A nanobody against a PemK/MazF family toxin

A tryptophan, its broad ring exposed on a strand, was the landmark of this site. The target was a type II toxin-antitoxin system PemK/MazF family toxin from Actinomycetota, and the binder was a nanobody. All structures and binding outcomes here came from structure prediction, and none was measured.

Target sequence: MPHRAEIWWAEVPGDKVRPVLVLTRERFIVRLHSVLVAPVTSRVRGIPTEVELTEQDGLPRACAANLDNLFTLRRERLRERIALLPAVRMDEVCRAYRFAAGC

Starting nanobody: EVQLQESGGGLVQAGGSLRLSCAASGSISNIYADGWYRQAPGKQREVVAVIFKSGNTFYVDSVKGRFTISRDNAKNTVYLQMNSLKPEDTAVYYCNVQLDRSIDEEEWGKGTLVTVSS

Predicted structure:
Amino acid sequence: MPHRAEIWWAEVPGDKVRPVLVLTRERFIVRLHSVLVAPVTSRVRGIPTEVELTEQDGLPRACAANLDNLFTLRRERLRERIALLPAVRMDEVCRAYRFAAGC
Amino acid sequence: EVQLQESGGGLVQAGGSLRLSCAASGSISNIYADGWYRQAPGKQREVVAVIFKSGNTFYVDSVKGRFTISRDNAKNTVYLQMNSLKPEDTAVYYCNVQLDRSIDEEEWGKGTLVTVSS
Repeated sequence: MPHRAEIWWAEVPGDKVRPVLVLTRERFIVRLHSVLVAPVTSRVRGIPTEVELTEQDGLPRACAANLDNLFTLRRERLRERIALLPAVRMDEVCRAYRFAAGC
Repeated sequence: EVQLQESGGGLVQAGGSLRLSCAASGSISNIYADGWYRQAPGKQREVVAVIFKSGNTFYVDSVKGRFTISRDNAKNTVYLQMNSLKPEDTAVYYCNVQLDRSIDEEEWGKGTLVTVSS
């Protein structure tokens, strides 16, 4: 069962297994067929819509969650949990999302 | 640098079995996930099976109960045992490893053809 703020290896149709950050509000995850996710990528551009992640977050090396490239994914395609981000890191994610959305 | 070599492909009758091997060589420190992918003519490459660093496995529904992925860490080799093969399994099979150098960077093998005749 995935939870908000978790990073998972995900089965993405037409792509390899890749890491994603779960953004869907915790209360709705069990009720929804799909969850909103941000891809986690090693291509870090250093822009405000990225949240850099490191070994302290449970990742193998520097990478970033990309809030410009959100998508939905069926909940069952989340295959293996990698990490859970603490609330302070999720505050950064929310700020990056607000920037990406023009809020 | 990591190099991947697949072997074990070939022509087999429906209902038969094959075992694919993917041997990794070069500078290997950690592998987070090993996977087998396949691409049939005119179709997108799709995941077949993945084995994670934890030992957990995942299979696409069409191969569950027929295919088994395993890893020999001493040999840096991942295997795909394919039983009860169907013509629909005909594809080029690629191995992929995801390394600890980067969470989304990986190495791909060159592929090995599996043909299942009816």

That tryptophan was the target's W9. The site also held its nonpolar V17, P19, P60 and C63, and its charged K16, R61, R79 and E80. At the start, the binder's Y32, F52, Q98 and I103 lay against W9, while its S54 and N56 hydrogen-bonded to E80. Numbering ran sequentially along each chain, without an antibody scheme. Each step made swaps in the best binder so far, the incumbent, and was compared with it.

Step 1. R101S and E106D, both in CDR3, together came out ahead in the prediction. The binder's R101 had made a backbone hydrogen bond to the target's R61, which serine only grazed. At 106, the shorter acid kept its contact with the target's K16 and added a salt bridge. Either that charge pairing or the removal of an arginine near another could have helped. Both swaps were kept.

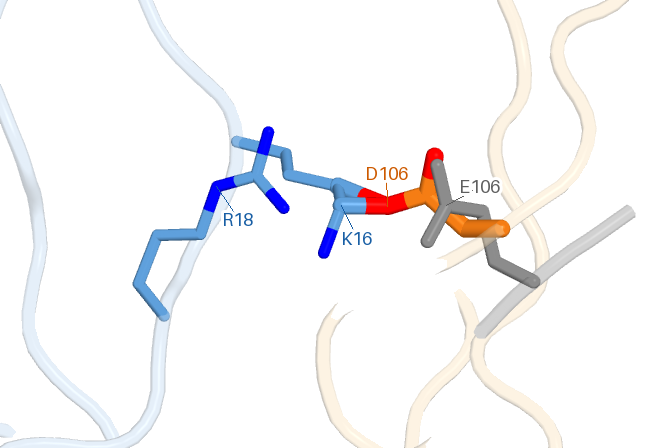
E106D beside the target's K16 and R18, with the old side chain gray, the new one orange and target residues blue. In every panel, a dashed line is a polar contact in that particular model; the text goes by what most predictions agree on, which may be fewer bonds.

Step 2. With S101Y, the nanobody was predicted to bind more tightly. Where serine had scarcely reached the target, tyrosine lay against its W9, L59, P60 and I82, while the binder's I103 gave up W9. Covering this hydrophobic patch with a ring probably supplied the gain, and the variant became the incumbent.

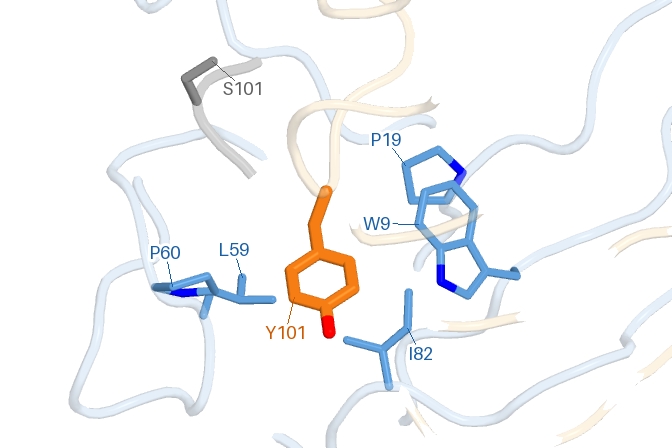
S101Y near the target's W9, P19, L59, P60 and I82, with the old binder laid onto the new pose.

Step 3. I103F was inferior by the score and was dropped. Isoleucine had touched the target's R18 and P19 and made a backbone hydrogen bond with V40. Phenylalanine reached W9, P19 and V40, but that bond disappeared, and the binder's Y101 lost W9 and I82. The two rings seemed to compete for one surface.

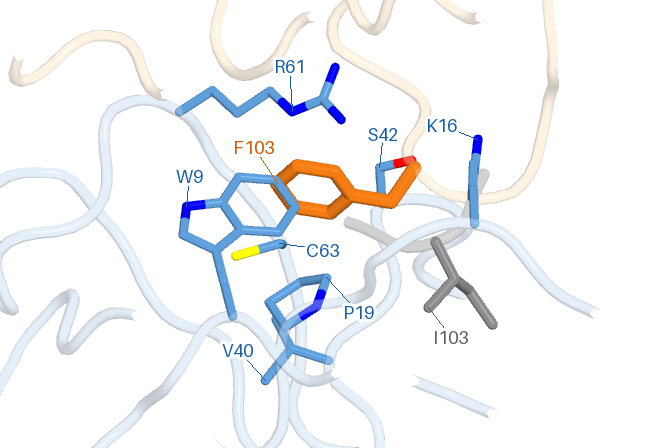
I103F among the target's W9, K16, P19, V40 and C63.

Step 4. Q98K with D100V left the prediction about level, so the incumbent stayed. Like glutamine, lysine touched the target's W9 and hydrogen-bonded to the backbone of V17. Valine gave up the aspartate's salt bridge to the target's R61. The pose shifted, and new contacts, including the binder's Y32 on W9, may have offset the loss.

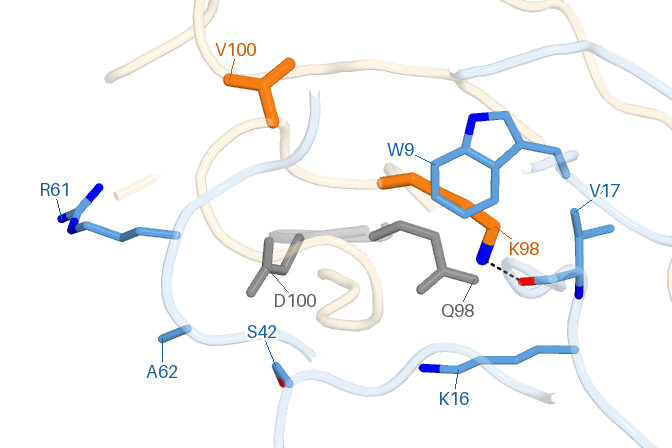
Q98K and D100V near the target's W9, K16, V17 and R61.

Step 5. S102A made no real difference to the score and was not kept. Alanine rested on the target's T41 and S42 just as serine had, suggesting that the hydroxyl contributed little. A new salt bridge from the binder's E105 to the target's R61 brought no evident gain.

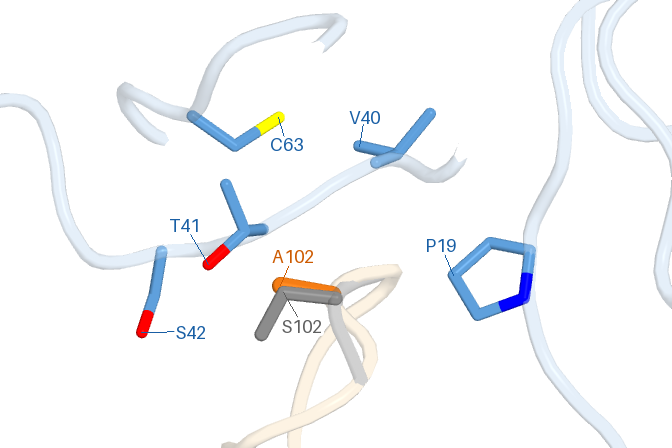
S102A beside the target's V40, T41 and S42.

Step 6. F52L, S54V and Y101E fell far behind in the prediction and were discarded. In CDR2, leucine kept the target's W9 but lost E80, and valine could not make serine's hydrogen bond to that acid. Glutamate at 101 left the hydrophobic patch for the target's R61, and the pose moved. Any of these losses could have mattered.

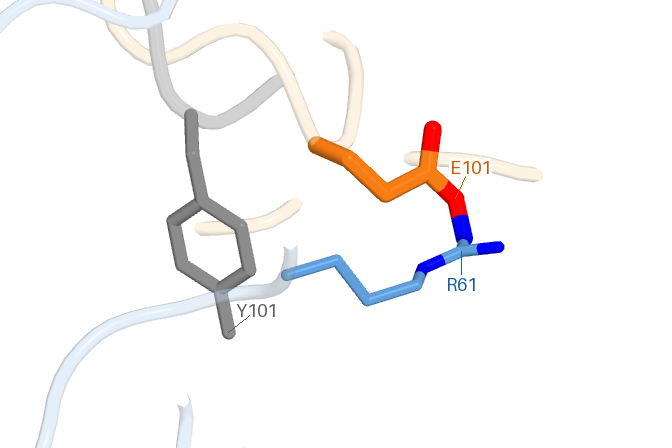
Y101E beside the target's R61, with the old binder laid onto the new pose.

Step 7. D100E was predicted to bind more weakly and was set aside. The longer acid lost the salt bridge to the target's R61 and merely brushed P60, while the binder's Y101 slipped off W9 and L59. Since step 4 had lost that bridge without a net penalty, the bridge alone was an incomplete explanation.

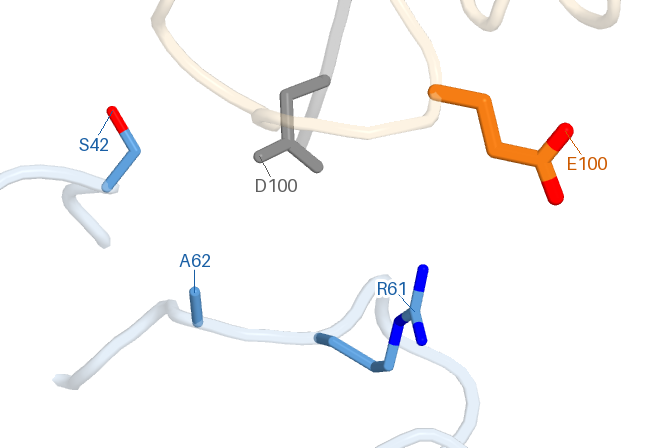
D100E near the target's S42, R61 and A62.

Step 8. F52H combined with D100E was far inferior by the score, and the incumbent stood. The complex could not be placed reliably, so no new contacts could be read. D100E alone had done less harm, suggesting that polar histidine was a poor substitute for phenylalanine against the target's W9 and E80.

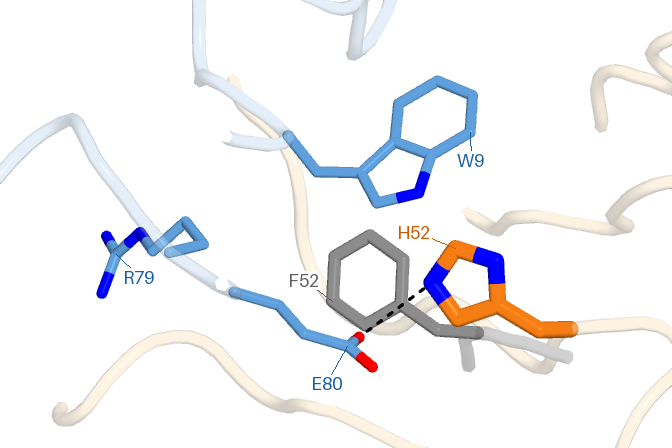
F52H near the target's W9, R79 and E80.

Step 9. D106K came out behind in the prediction and was rejected. Aspartate had formed a salt bridge with the target's K16, whereas lysine found no lasting partner. The reversal would have set two positive charges near each other, which probably discouraged the contact.

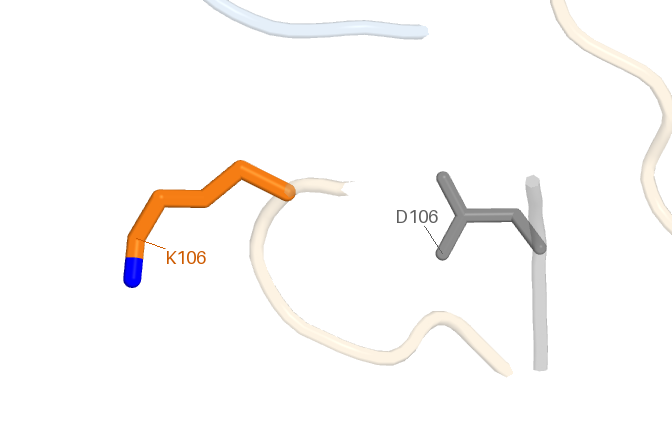
D106K, with the old binder laid onto the new pose and no target residue close enough to draw.

Step 10. Y32L and I103T scored about the same as the incumbent, which remained. In CDR1, leucine touched the target's W9 where tyrosine had touched P60. Threonine left the target's P19 but hydrogen-bonded to R18, and the binder's Y101 took up P19 and C63. With tyrosine covering the patch, a polar residue at 103 appeared tolerable.

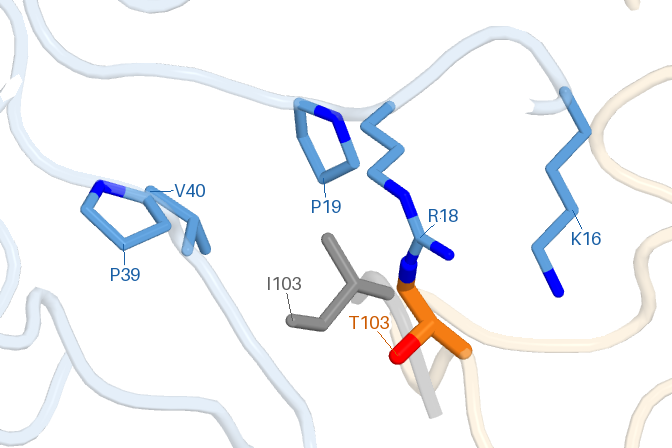
I103T near the target's K16, R18, P19 and V40.

Step 11. Weaker binding was predicted for S54G, L99I and I103L, and none was retained. Glycine removed the hydrogen bond to the target's E80, and position 99 lost its faint touch on R61. Leucine at 103 lay on the target's R18 and P39, giving up P19 and the backbone bond to V40. The cost could not be assigned to one swap.

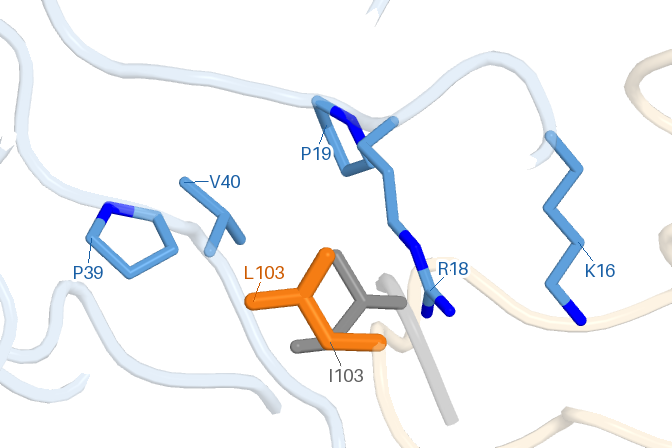
I103L near the target's R18, P19, P39 and V40.

Step 12. D104G was inferior by the score, so aspartate stayed. It had hydrogen-bonded to the target's T41 and S42 and to the backbone of S42 and R43. Glycine offered only a backbone bond to the target's K16, and the binder's I103 lost its own backbone bonds. The aspartate had probably steadied this stretch of CDR3.

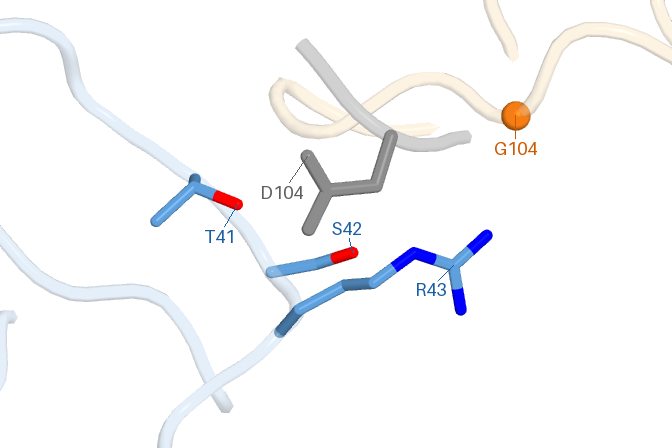
D104G beside the target's T41, S42 and R43.

Step 13. A33F, in CDR1, came out ahead in the prediction and became the incumbent. Alanine had touched only the target's W9, while phenylalanine spanned W9 and V17, plausibly burying more nonpolar surface. The pose shifted as well: the binder's Y101 now lay by the target's R61, and its I103 occupied the hydrophobic patch.

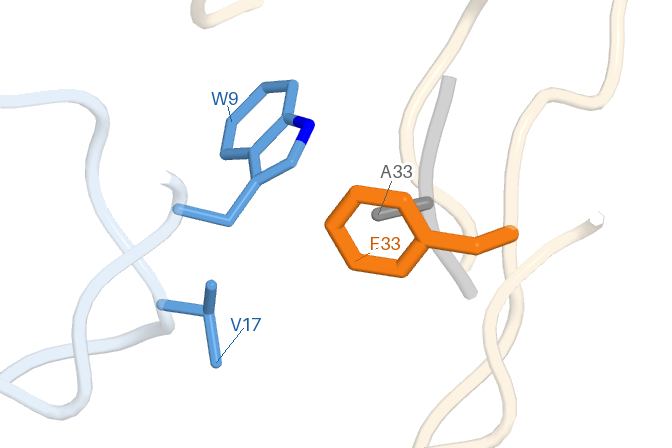
A33F against the target's W9 and V17.

Step 14. Y101S, S102A and I103F were together predicted to bind more tightly, and all were carried forward. Serine and alanine only skimmed the target's P60 and R61. Phenylalanine covered its W9, P19, V40, L59, P60 and C63, as isoleucine had, and added I82. Unlike in step 3, it had a small neighbor at 101, which may have left it room, although the pose had also changed since then.

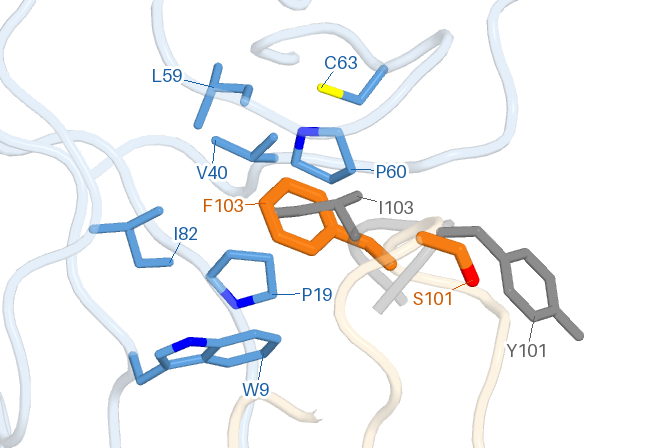
I103F and Y101S near the target's W9, P19, V40, L59, P60, C63 and I82.

Step 15. N30S, Q98K and D100S were far inferior by the score and were dropped. Position 30 stayed clear of the target, and position 100 still just grazed its P60. Lysine at 98 kept W9 but sat close to the target's K16. Repulsion was a plausible cause, specific to this pose, since Q98K had shown no such encounter in step 4.

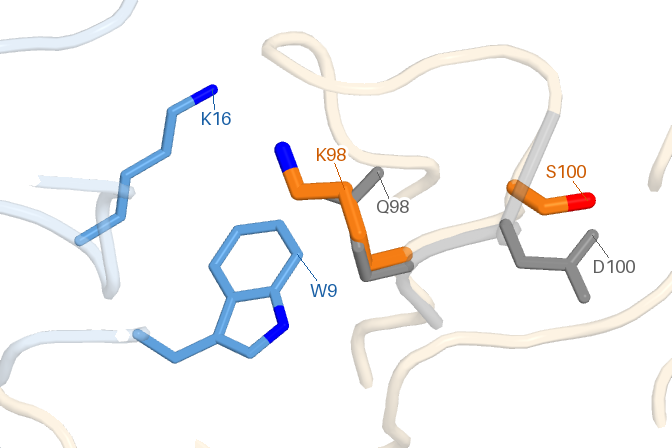
Q98K and D100S near the target's W9 and K16.

Step 16. S101Y with F103L was predicted to bind far more weakly, and the incumbent held. Tyrosine returned to the target's W9, L59, P60 and I82, but leucine made no stable contact. Phenylalanine's hold on the target's P19, V40 and C63 went unreplaced, which likely explained much of the drop.

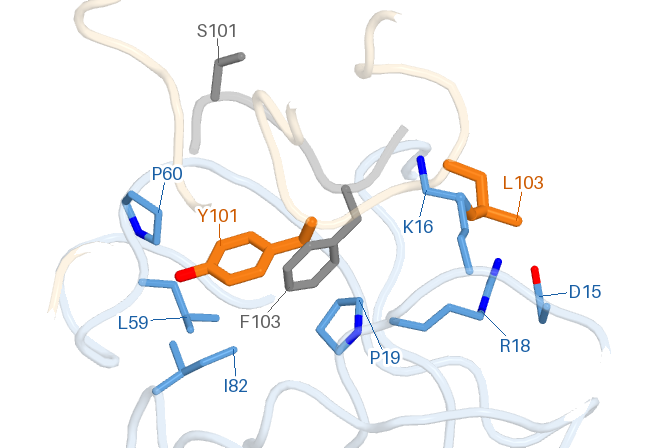
F103L and S101Y with the target's P19, L59, P60 and I82, the old binder laid onto the new pose.

Step 17. D104Y came out behind in the prediction and was not adopted. Tyrosine rested on the target's S42, as aspartate had, so the contacts did not explain the result.

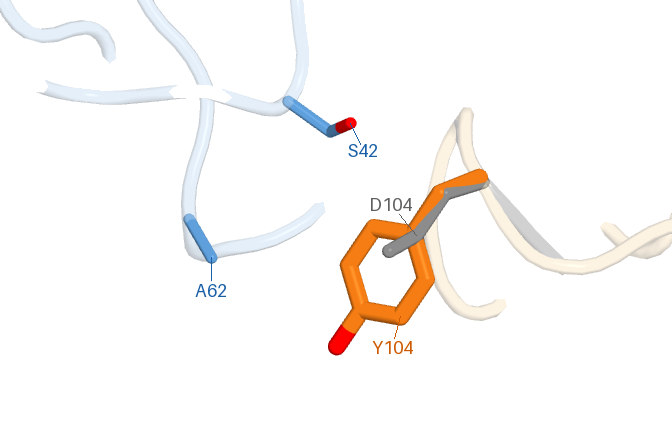
D104Y beside the target's S42 and A62.

Step 18. Q98G and S101P were far inferior by the score and were discarded. Glycine lost the target's W9, while proline moved onto its W9, P19 and P60. The pose shifted, and the binder's F103 came off W9, P19 and V40. A reshaped loop had apparently exchanged a large anchor for a small one.

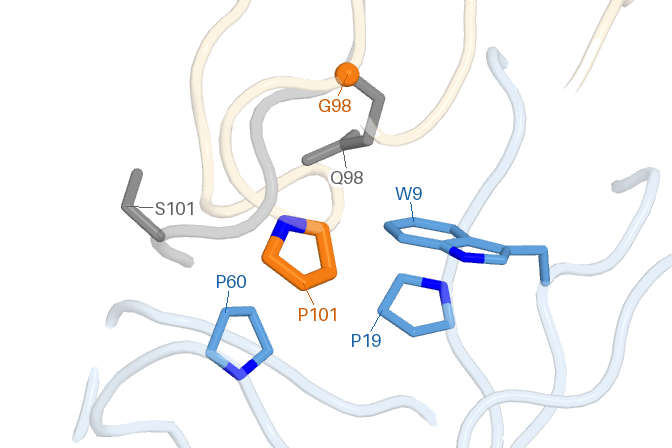
S101P and Q98G near the target's W9, P19 and P60, with the old binder laid onto the new pose.

The best design overall came from step 14 and differed from the start by A33F, R101S, S102A, I103F and E106D. It came out far ahead of the starting nanobody in the prediction, with a confidently modelled interface.

Final nanobody: EVQLQESGGGLVQAGGSLRLSCAASGSISNIYFDGWYRQAPGKQREVVAVIFKSGNTFYVDSVKGRFTISRDNAKNTVYLQMNSLKPEDTAVYYCNVQLDSAFDEDEWGKGTLVTVSS

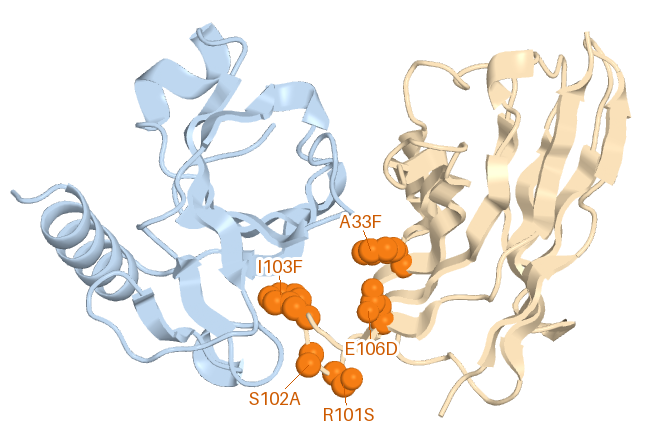
The whole final complex, with the target pale blue, the binder pale orange and side chains that differ from the start as orange spheres.

The predictions favored, above all, nonpolar cover on and around the target's W9. The binder's Y32, F33, F52 and Q98 surrounded that ring, with F33 also reaching V17. One aromatic anchor filled the adjoining patch of P19, V40, L59, P60, C63 and I82, and the best arrangement was phenylalanine at 103 with small residues at 101 and 102.

Around this core, the predictions favored polar partners: the binder's S54 and N56 for the target's E80, its E105 for R61, and its D106 for K16. Aspartate at 104, by the target's S42, outperformed both glycine and tyrosine. The designs that fell behind argued against rings at both 101 and 103, positive charge near the target's K16, and, less certainly because other swaps came with them, replacing F52 or removing the hydroxyl at 54.